# Nanobody substitutions against a tail assembly chaperone

Target, a tail assembly chaperone: MGRLSQQFATKVSLAMLADKYGKLWKDAYVEIAPLTMKQLPELRNFQGEASADGELTDDQTAQLLPMVKKGFVGGKIVFNGELVAAEADDLDDLPVSAASQVIVAAVGATDPK

Starting nanobody (numbered sequentially along the chain): EVQLVESGGGLVEAGGSLRLSCVASGLPFRLFSMAWFRQVPGQEREFVSHINQLDGSTYYADSVKGRFTISRDNAKNAMYLQMNELKPDDTAVYYCAAILGASSDYERPSGVDFWGQGTQVTVSS

Co-folded model of the target and the binder:
Amino acid sequence: MGRLSQQFATKVSLAMLADKYGKLWKDAYVEIAPLTMKQLPELRNFQGEASADGELTDDQTAQLLPMVKKGFVGGKIVFNGELVAAEADDLDDLPVSAASQVIVAAVGATDPK
Amino acid sequence: EVQLVESGGGLVEAGGSLRLSCVASGLPFRLFSMAWFRQVPGQEREFVSHINQLDGSTYYADSVKGRFTISRDNAKNAMYLQMNELKPDDTAVYYCAAILGASSDYERPSGVDFWGQGTQVTVSS
Repeated sequence: MGRLSQQFATKVSLAMLADKYGKLWKDAYVEIAPLTMKQLPELRNFQGEASADGELTDDQTAQLLPMVKKGFVGGKIVFNGELVAAEADDLDDLPVSAASQVIVAAVGATDPK
Repeated sequence: EVQLVESGGGLVEAGGSLRLSCVASGLPFRLFSMAWFRQVPGQEREFVSHINQLDGSTYYADSVKGRFTISRDNAKNAMYLQMNELKPDDTAVYYCAAILGASSDYERPSGVDFWGQGTQVTVSS
């Protein structure tokens, strides 16, 4: 990922975690760069059914999250009661529902045309 | 294999209503914006309506605005087009279209990643 991709990153809020994990999550977010041209064919060919609730399945989330992590630029997460700088590997530790929303937003930020 | 299957087309009198459905399989539906296009023989596919994958924002061609309503149900992998106050000019084959992510160029057929087979809508006077 190049330095210029930071300018095009999309801020994805993690505020959905606040109700269960504490109010500091209202200010948490990650910044994800658009998917690269190398990633787009893989994503277009990715196959799978949505779960019964219409969200990404856990398997889909696990398979897609590494692709999205390559675009990680920065963010803030809650650690030990404080809002601290996020690291790319923190995405692996998010609850699956939050990780799936990060993926949905990162794909939604990509305009392959 | 990705499949988009339209249904709900048919013959209806002017002023009537139809509801089109499109059911998707073989793709993670949550990641795709969905759209309807229509085509009259000998003409290019024309944009009808679009629904965004992220926030569900809807967009309509001027010719159908106020008469047509697009919706989606992610739990069913489905998209719908409610068509009210139908006119003979609405006669066309209607195509379901899937677009990965969000596209600022959602009105152009070249931006579509997957197409359905189409369903005929015929509006008689």

The structures here are computed, so every effect on binding is a prediction rather than a measurement.

## Trial 1

What does S110D, which adds a negative charge to the binder's CDR3, do?

Result: The variant scores level with the parent and is not kept. Neither serine nor aspartate holds a lasting contact with the target, and a new backbone hydrogen bond between binder Ala102 and target Thr110 brings no net benefit.

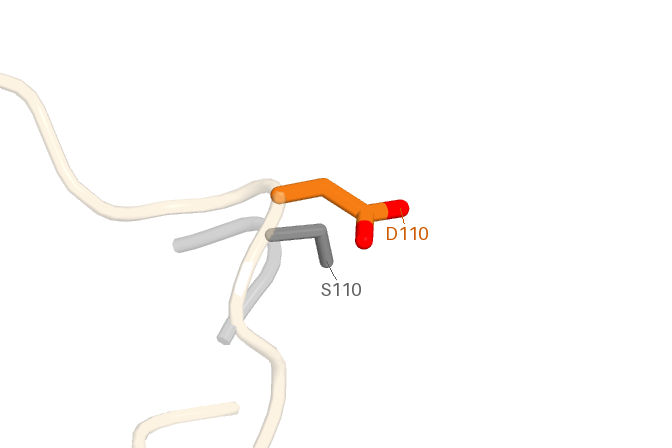
S110D, with no target residue near enough to draw; close-ups show the old side chain in gray, the new in orange and target residues in blue. Here and below, any dashes link polar atoms that lie close in one sampled model; some don't hold up in repeat predictions, and the text doesn't count them.

## Trial 2

How does the larger, aromatic side chain of L31F fare in CDR1?

Result: It brings a predicted loss. Binder Leu31 rests against target Leu56, Val104 and Val107, whereas the variant has no reliable modelled placement. This hydrophobic patch may accommodate leucine more easily than a rigid ring.

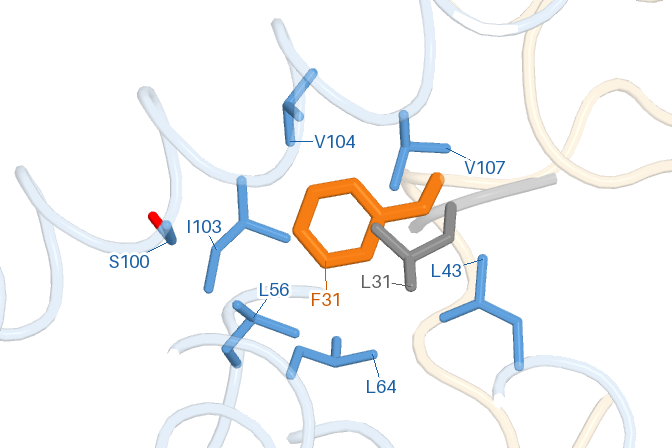
L31F among target residues including Leu56, Val104 and Val107.

## Trial 3

What happens when G111S + F114N puts two polar side chains into CDR3?

Result: The prediction is essentially unchanged, and the parent stays. Binder Gly111 only grazes target Lys113, as binder Phe114 does target Arg44. Their replacements make no consistent contact, but there is apparently little to lose.

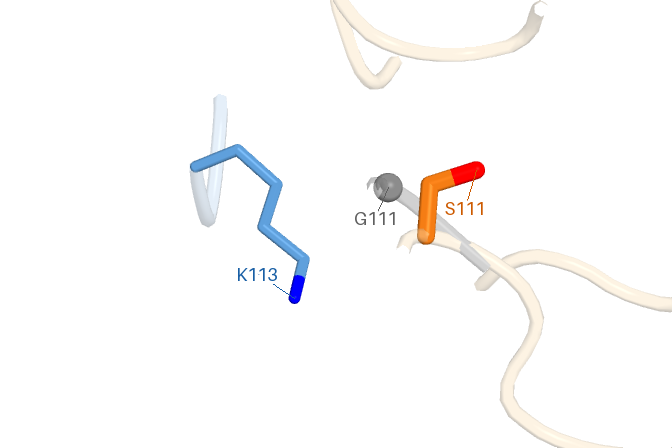
G111S beside target Lys113.

## Trial 4

What follows from exchanging an amide for a hydrocarbon in CDR2 with Q53I?

Result: The design scores below the parent. Binder Gln53 hydrogen-bonds to the backbone of target Val104, which an isoleucine side chain cannot do. That is a plausible cause, though the variant's position on the target is uncertain.

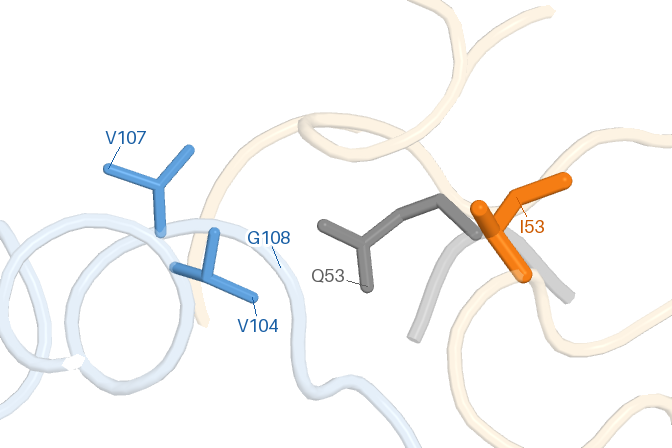
Q53I near target Val104, Val107 and Gly108.

## Trial 5

L31W + D113E enlarges one side chain in CDR1 and another in CDR3. What is the effect?

Result: A predicted loss follows, with no dependable model of the complex. Tryptophan may crowd the patch that binder Leu31 occupies, or the longer glutamate may disturb the salt bridges from binder Asp113 to target Arg44 and Lys113. The two effects cannot be separated.

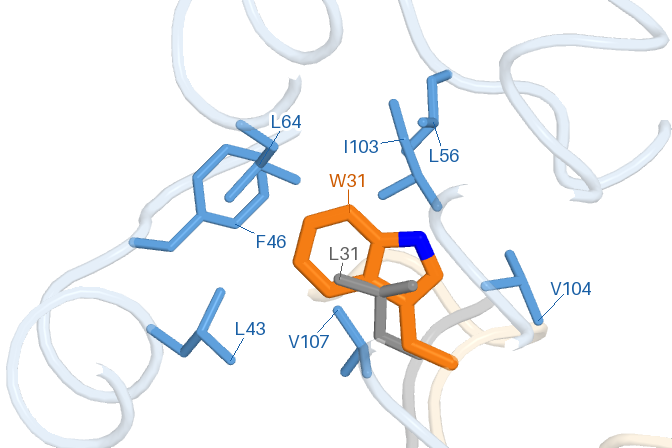
L31W with target residues including Phe46, Leu56, Val104 and Val107.

## Trial 6

How does the design respond to L100M + A102P in CDR3?

Result: It scores below the parent and cannot be placed with confidence. In the parent, binder Leu100 lies against target Leu43, Arg44 and Val107, while binder Ala102 brushes target Val107, Gly108, Thr110 and Asp111. Methionine changes the packing shape, and proline restricts the backbone and removes its NH donor; either could be responsible.

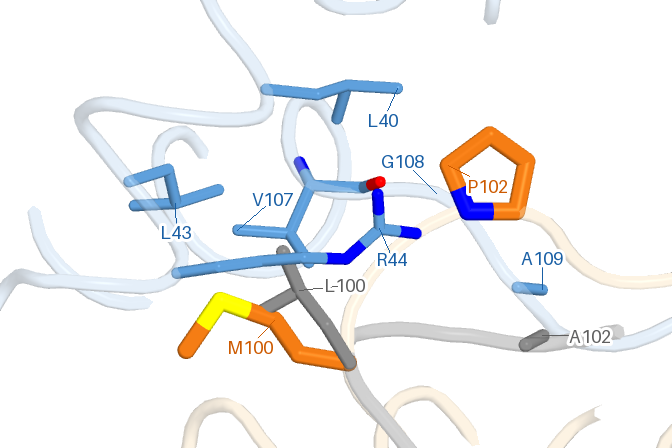
L100M + A102P with target residues including Leu43, Arg44, Val107 and Gly108.

## Trial 7

What comes of L31V + G111A, which shortens a CDR1 side chain and adds a methyl group in CDR3?

Result: The pair gives a predicted loss and no trustworthy arrangement on the target. Valine may be too short to span target Leu56, Val104 and Val107, although the change at binder position 111, near target Lys113, could also contribute.

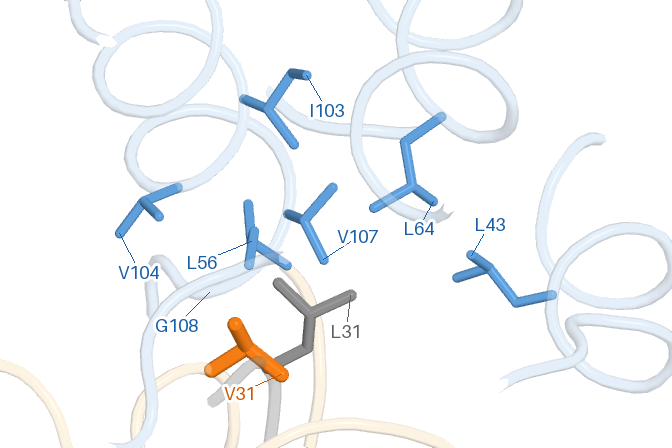
L31V with target residues including Leu56, Ile103, Val104 and Val107.

## Trial 8

Where does Q53L, a leucine in CDR2, stand relative to the parent?

Result: It scores below, and its docking is unresolved. Like isoleucine, leucine cannot reproduce glutamine's hydrogen bond to the backbone of target Val104. Two differently branched hydrocarbons with the same outcome suggest that the polar group matters.

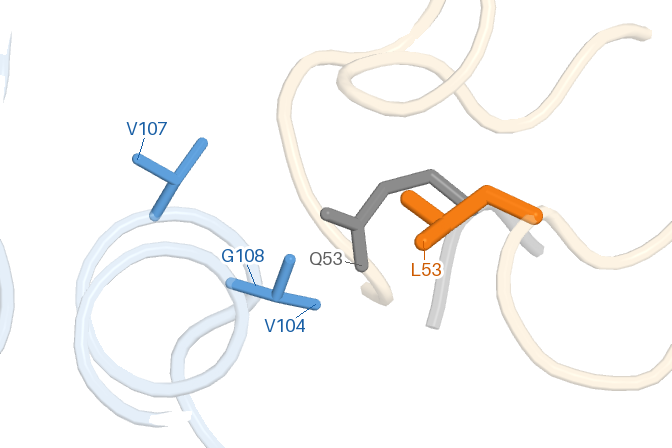
Q53L near target Val104, Val107 and Gly108.

## Trial 9

What does an aromatic ring do in CDR1 when introduced by L27F?

Result: It makes no appreciable predicted difference, so Leu27 stays. Either binder residue forms a backbone-to-backbone hydrogen bond with target Gly48, which probably explains the indifference to the side chain. Added packing of binder Asp113 against target Arg44 does not tip the balance.

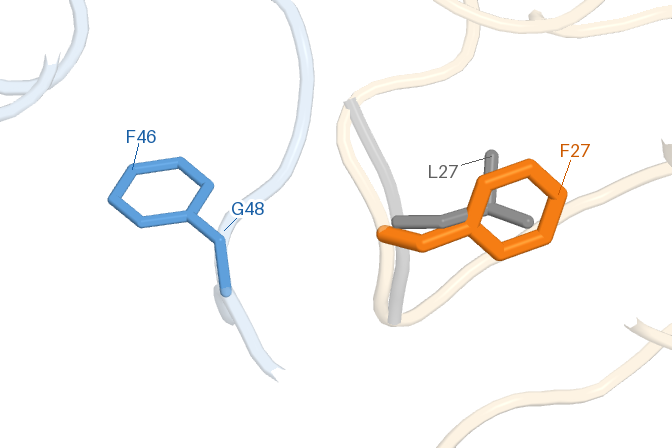
L27F beside target Phe46 and Gly48.

## Trial 10

How does L54M + G111A, spanning CDR2 and CDR3, compare with the parent?

Result: It gives a predicted gain and becomes the new parent. Binder Met54 keeps leucine's contact with target Ala105 but not Val104, and binder Ala111 lacks glycine's faint contact with target Lys113.

The nanobody also shifts on the target. Binder Arg30 gains a salt bridge to target Glu55, and binder Leu31 and Asn77 reach target Ile103 and Ala50, respectively. In exchange, binder Leu27 and Ser104 lose their backbone hydrogen bonds to target Gly48 and Asp111, and binder Asp113 loses its salt bridge to target Arg44. The gain may come from this repositioning, and neither substitution alone can be credited.

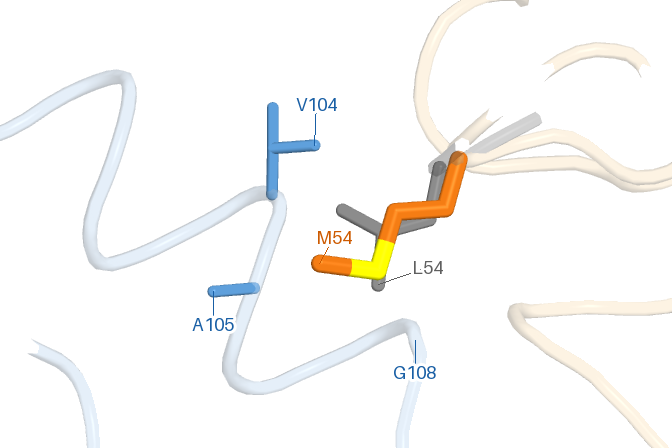
L54M near target Val104, Ala105 and Gly108.

## Trial 11

What happens when P28L replaces the proline in CDR1?

Result: The variant scores above the parent and is carried forward. Binder Pro28 touches target Leu43 and Phe46, whereas Leu28 nestles against target Phe46, Leu56 and Gln60 and forms a backbone hydrogen bond with Phe46. Leucine offers a longer reach and the backbone NH that proline lacks, and both may help.

Elsewhere, binder Arg30 gains contact with target Leu56 as binder Leu31 loses it, and binder Ser104 recovers its backbone bond to target Asp111.

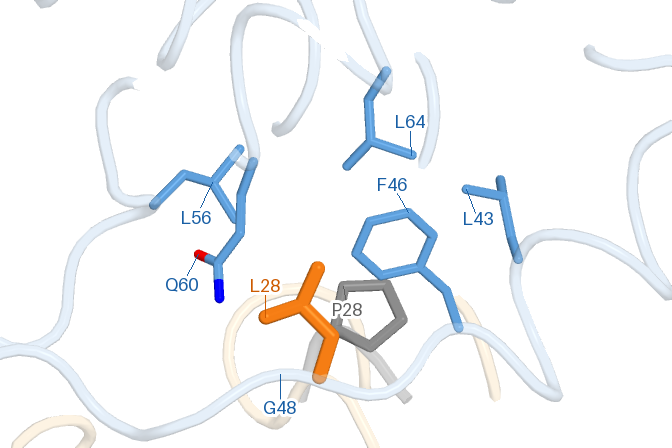
P28L with target residues including Leu43, Phe46, Leu56 and Gln60.

## Trial 12

What is the effect of a small polar side chain in CDR3, as in L100S?

Result: The predicted loss is large. Binder Leu100 fits against target Leu40, Leu43 and Arg44, while serine only skims target Leu40, Leu43 and Val107. Hydrogen bonds from binder Leu28 to target Phe46 and from binder Ser104 to target Asp111 also disappear, suggesting that this hydrophobic anchor steadies the wider interface.

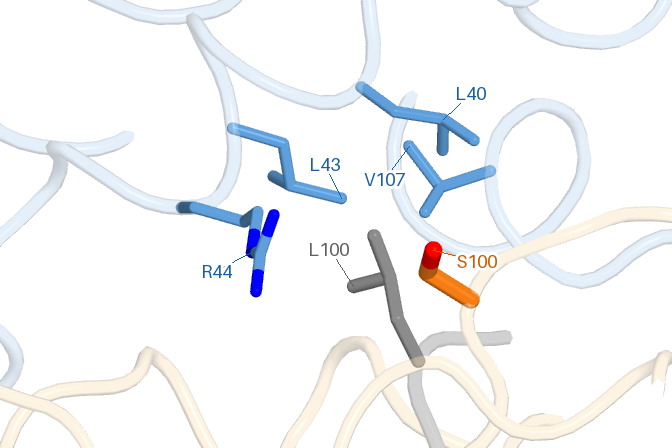
L100S with target Leu40, Leu43, Arg44 and Val107.

## Trial 13

M54L restores the original CDR2 residue while leaving binder Ala111 in place. What changes?

Result: The design scores about even with the parent, which keeps Met54. Leucine contacts target Val104 as well as Ala105, to no clear advantage. Methionine thus seems unnecessary in this background, though that does not prove G111A caused the earlier gain.

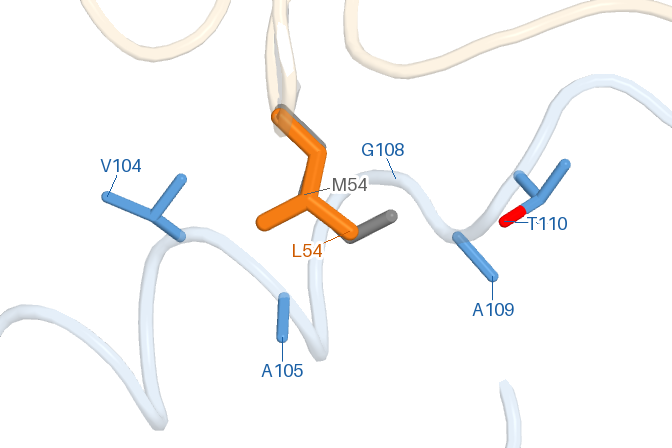
M54L with target residues including Val104, Ala105 and Gly108.

## Trial 14

How does removing a CDR3 side chain with S104G affect the design?

Result: It yields a predicted gain and joins the parent. Binder Ser104 hydrogen-bonds to target Asp111 through both backbone and side chain, while glycine makes only glancing contact with target Asp111 and Pro112, so the local contacts do not explain the gain.

Packing increases elsewhere: binder Leu31, Ile99 and Leu100 now meet target Leu56, Pro112 and Val107, respectively. Glycine's backbone freedom may let the nanobody settle more closely.

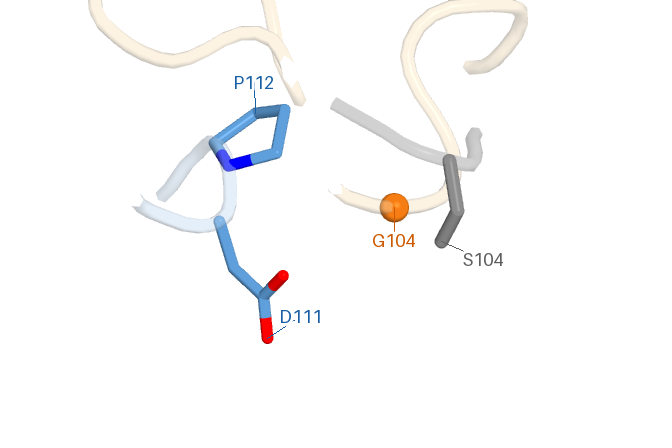
S104G beside target Asp111 and Pro112.

## Trial 15

What does L28Y + L31N, replacing two CDR1 leucines, produce?

Result: The pair scores far below the parent, and no convincing complex emerges. In the parent, binder Leu28 covers target Phe46, Gly48, Leu56 and Gln60, and binder Leu31 covers target Leu56, Val104 and Val107. Tyrosine may be too bulky and asparagine too polar for this largely hydrophobic surface, but their shares of the loss are unknown.

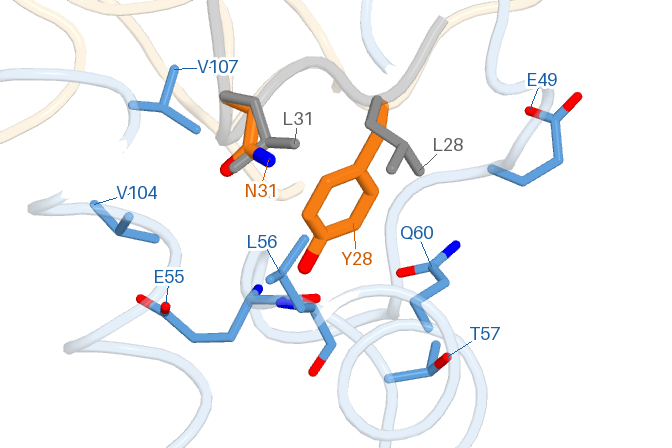
L28Y + L31N laid onto the parent's pose, with target residues including Leu56, Gln60, Val104 and Val107.

## Trial 16

What follows when F114Y adds a hydroxyl to a CDR3 ring?

Result: The outcome is a predicted loss. Binder Phe114 leans on target Arg44, whereas tyrosine hydrogen-bonds to that residue's backbone. Binder Ala102 and Ser103 lose their backbone-to-backbone bonds with target Gly108. A new bond from the Ser103 side chain to Gly108 and contact between binder Ala111 and target Pro112 apparently do not compensate.

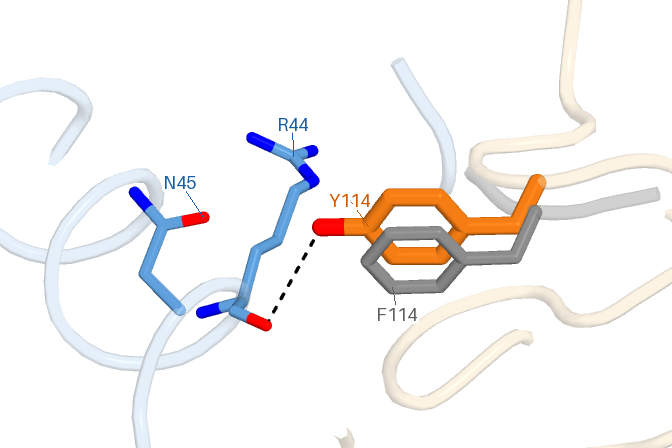
F114Y beside target Arg44 and Asn45.

## Trial 17

How does an unbranched hydrophobic side chain, introduced by L28M, perform in CDR1?

Result: It brings a large predicted loss. Methionine retains target Phe46 and Gln60 but trades Gly48 and Leu56 for Gln47 and Leu64. In CDR3, binder Ala102 loses its backbone bonds to target Gly108 and Thr110, and binder Ser103 loses its own to Gly108. Side-chain shape in one loop therefore seems to influence how another sits.

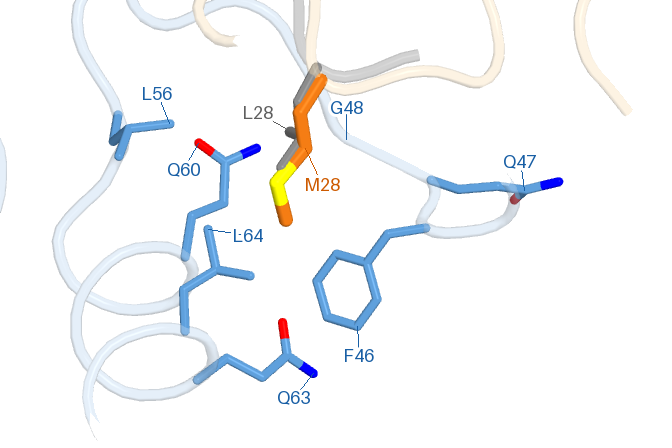
L28M with target residues including Phe46, Gln47, Leu56, Gln60 and Leu64.

## What the predictions favor

The best design, from trial 14, carries P28L + L54M + S104G + G111A. It scores far above the starting nanobody, and its interface is modelled with confidence.

Final sequence: EVQLVESGGGLVEAGGSLRLSCVASGLLFRLFSMAWFRQVPGQEREFVSHINQMDGSTYYADSVKGRFTISRDNAKNAMYLQMNELKPDDTAVYYCAAILGASGDYERPSAVDFWGQGTQVTVSS

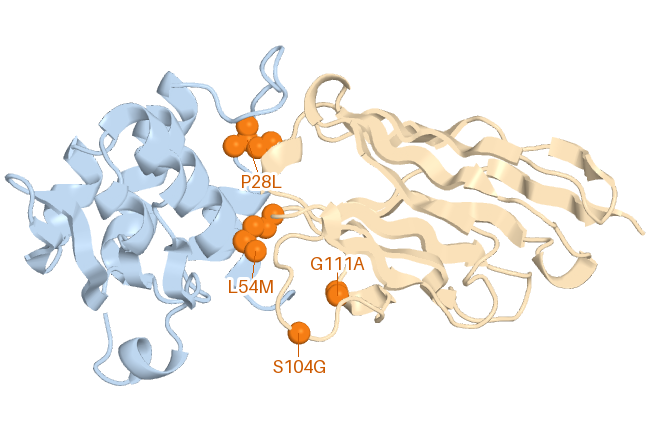
The final complex, with the target in pale blue, the binder in pale orange and side chains that differ from the start as orange spheres.

The predictions favor leucines at binder positions 28, 31 and 100, covering the hydrophobic surface formed by target Leu43, Phe46, Leu56, Val104 and Val107. They also favor a hydrogen-bonding side chain at binder position 53, where glutamine reaches the backbone of target Val104.

Around this core, the best model pairs the backbone of binder Ala102 and Ser103 with target Gly108 and Thr110, and glycine is preferred to serine at neighboring binder position 104. Binder Arg30 and Asp113 form salt bridges with target Glu55 and Arg44, respectively, though no trial isolates their value. Binder positions 27, 54 and 110 tolerate the alternatives tried.

The predictions argue against phenylalanine at binder position 31, a small polar residue at 100 and aliphatic residues at 53. They also disfavor methionine at 28 and tyrosine at 114, two conservative-looking substitutions whose new contacts come with a loss of backbone pairing in CDR3.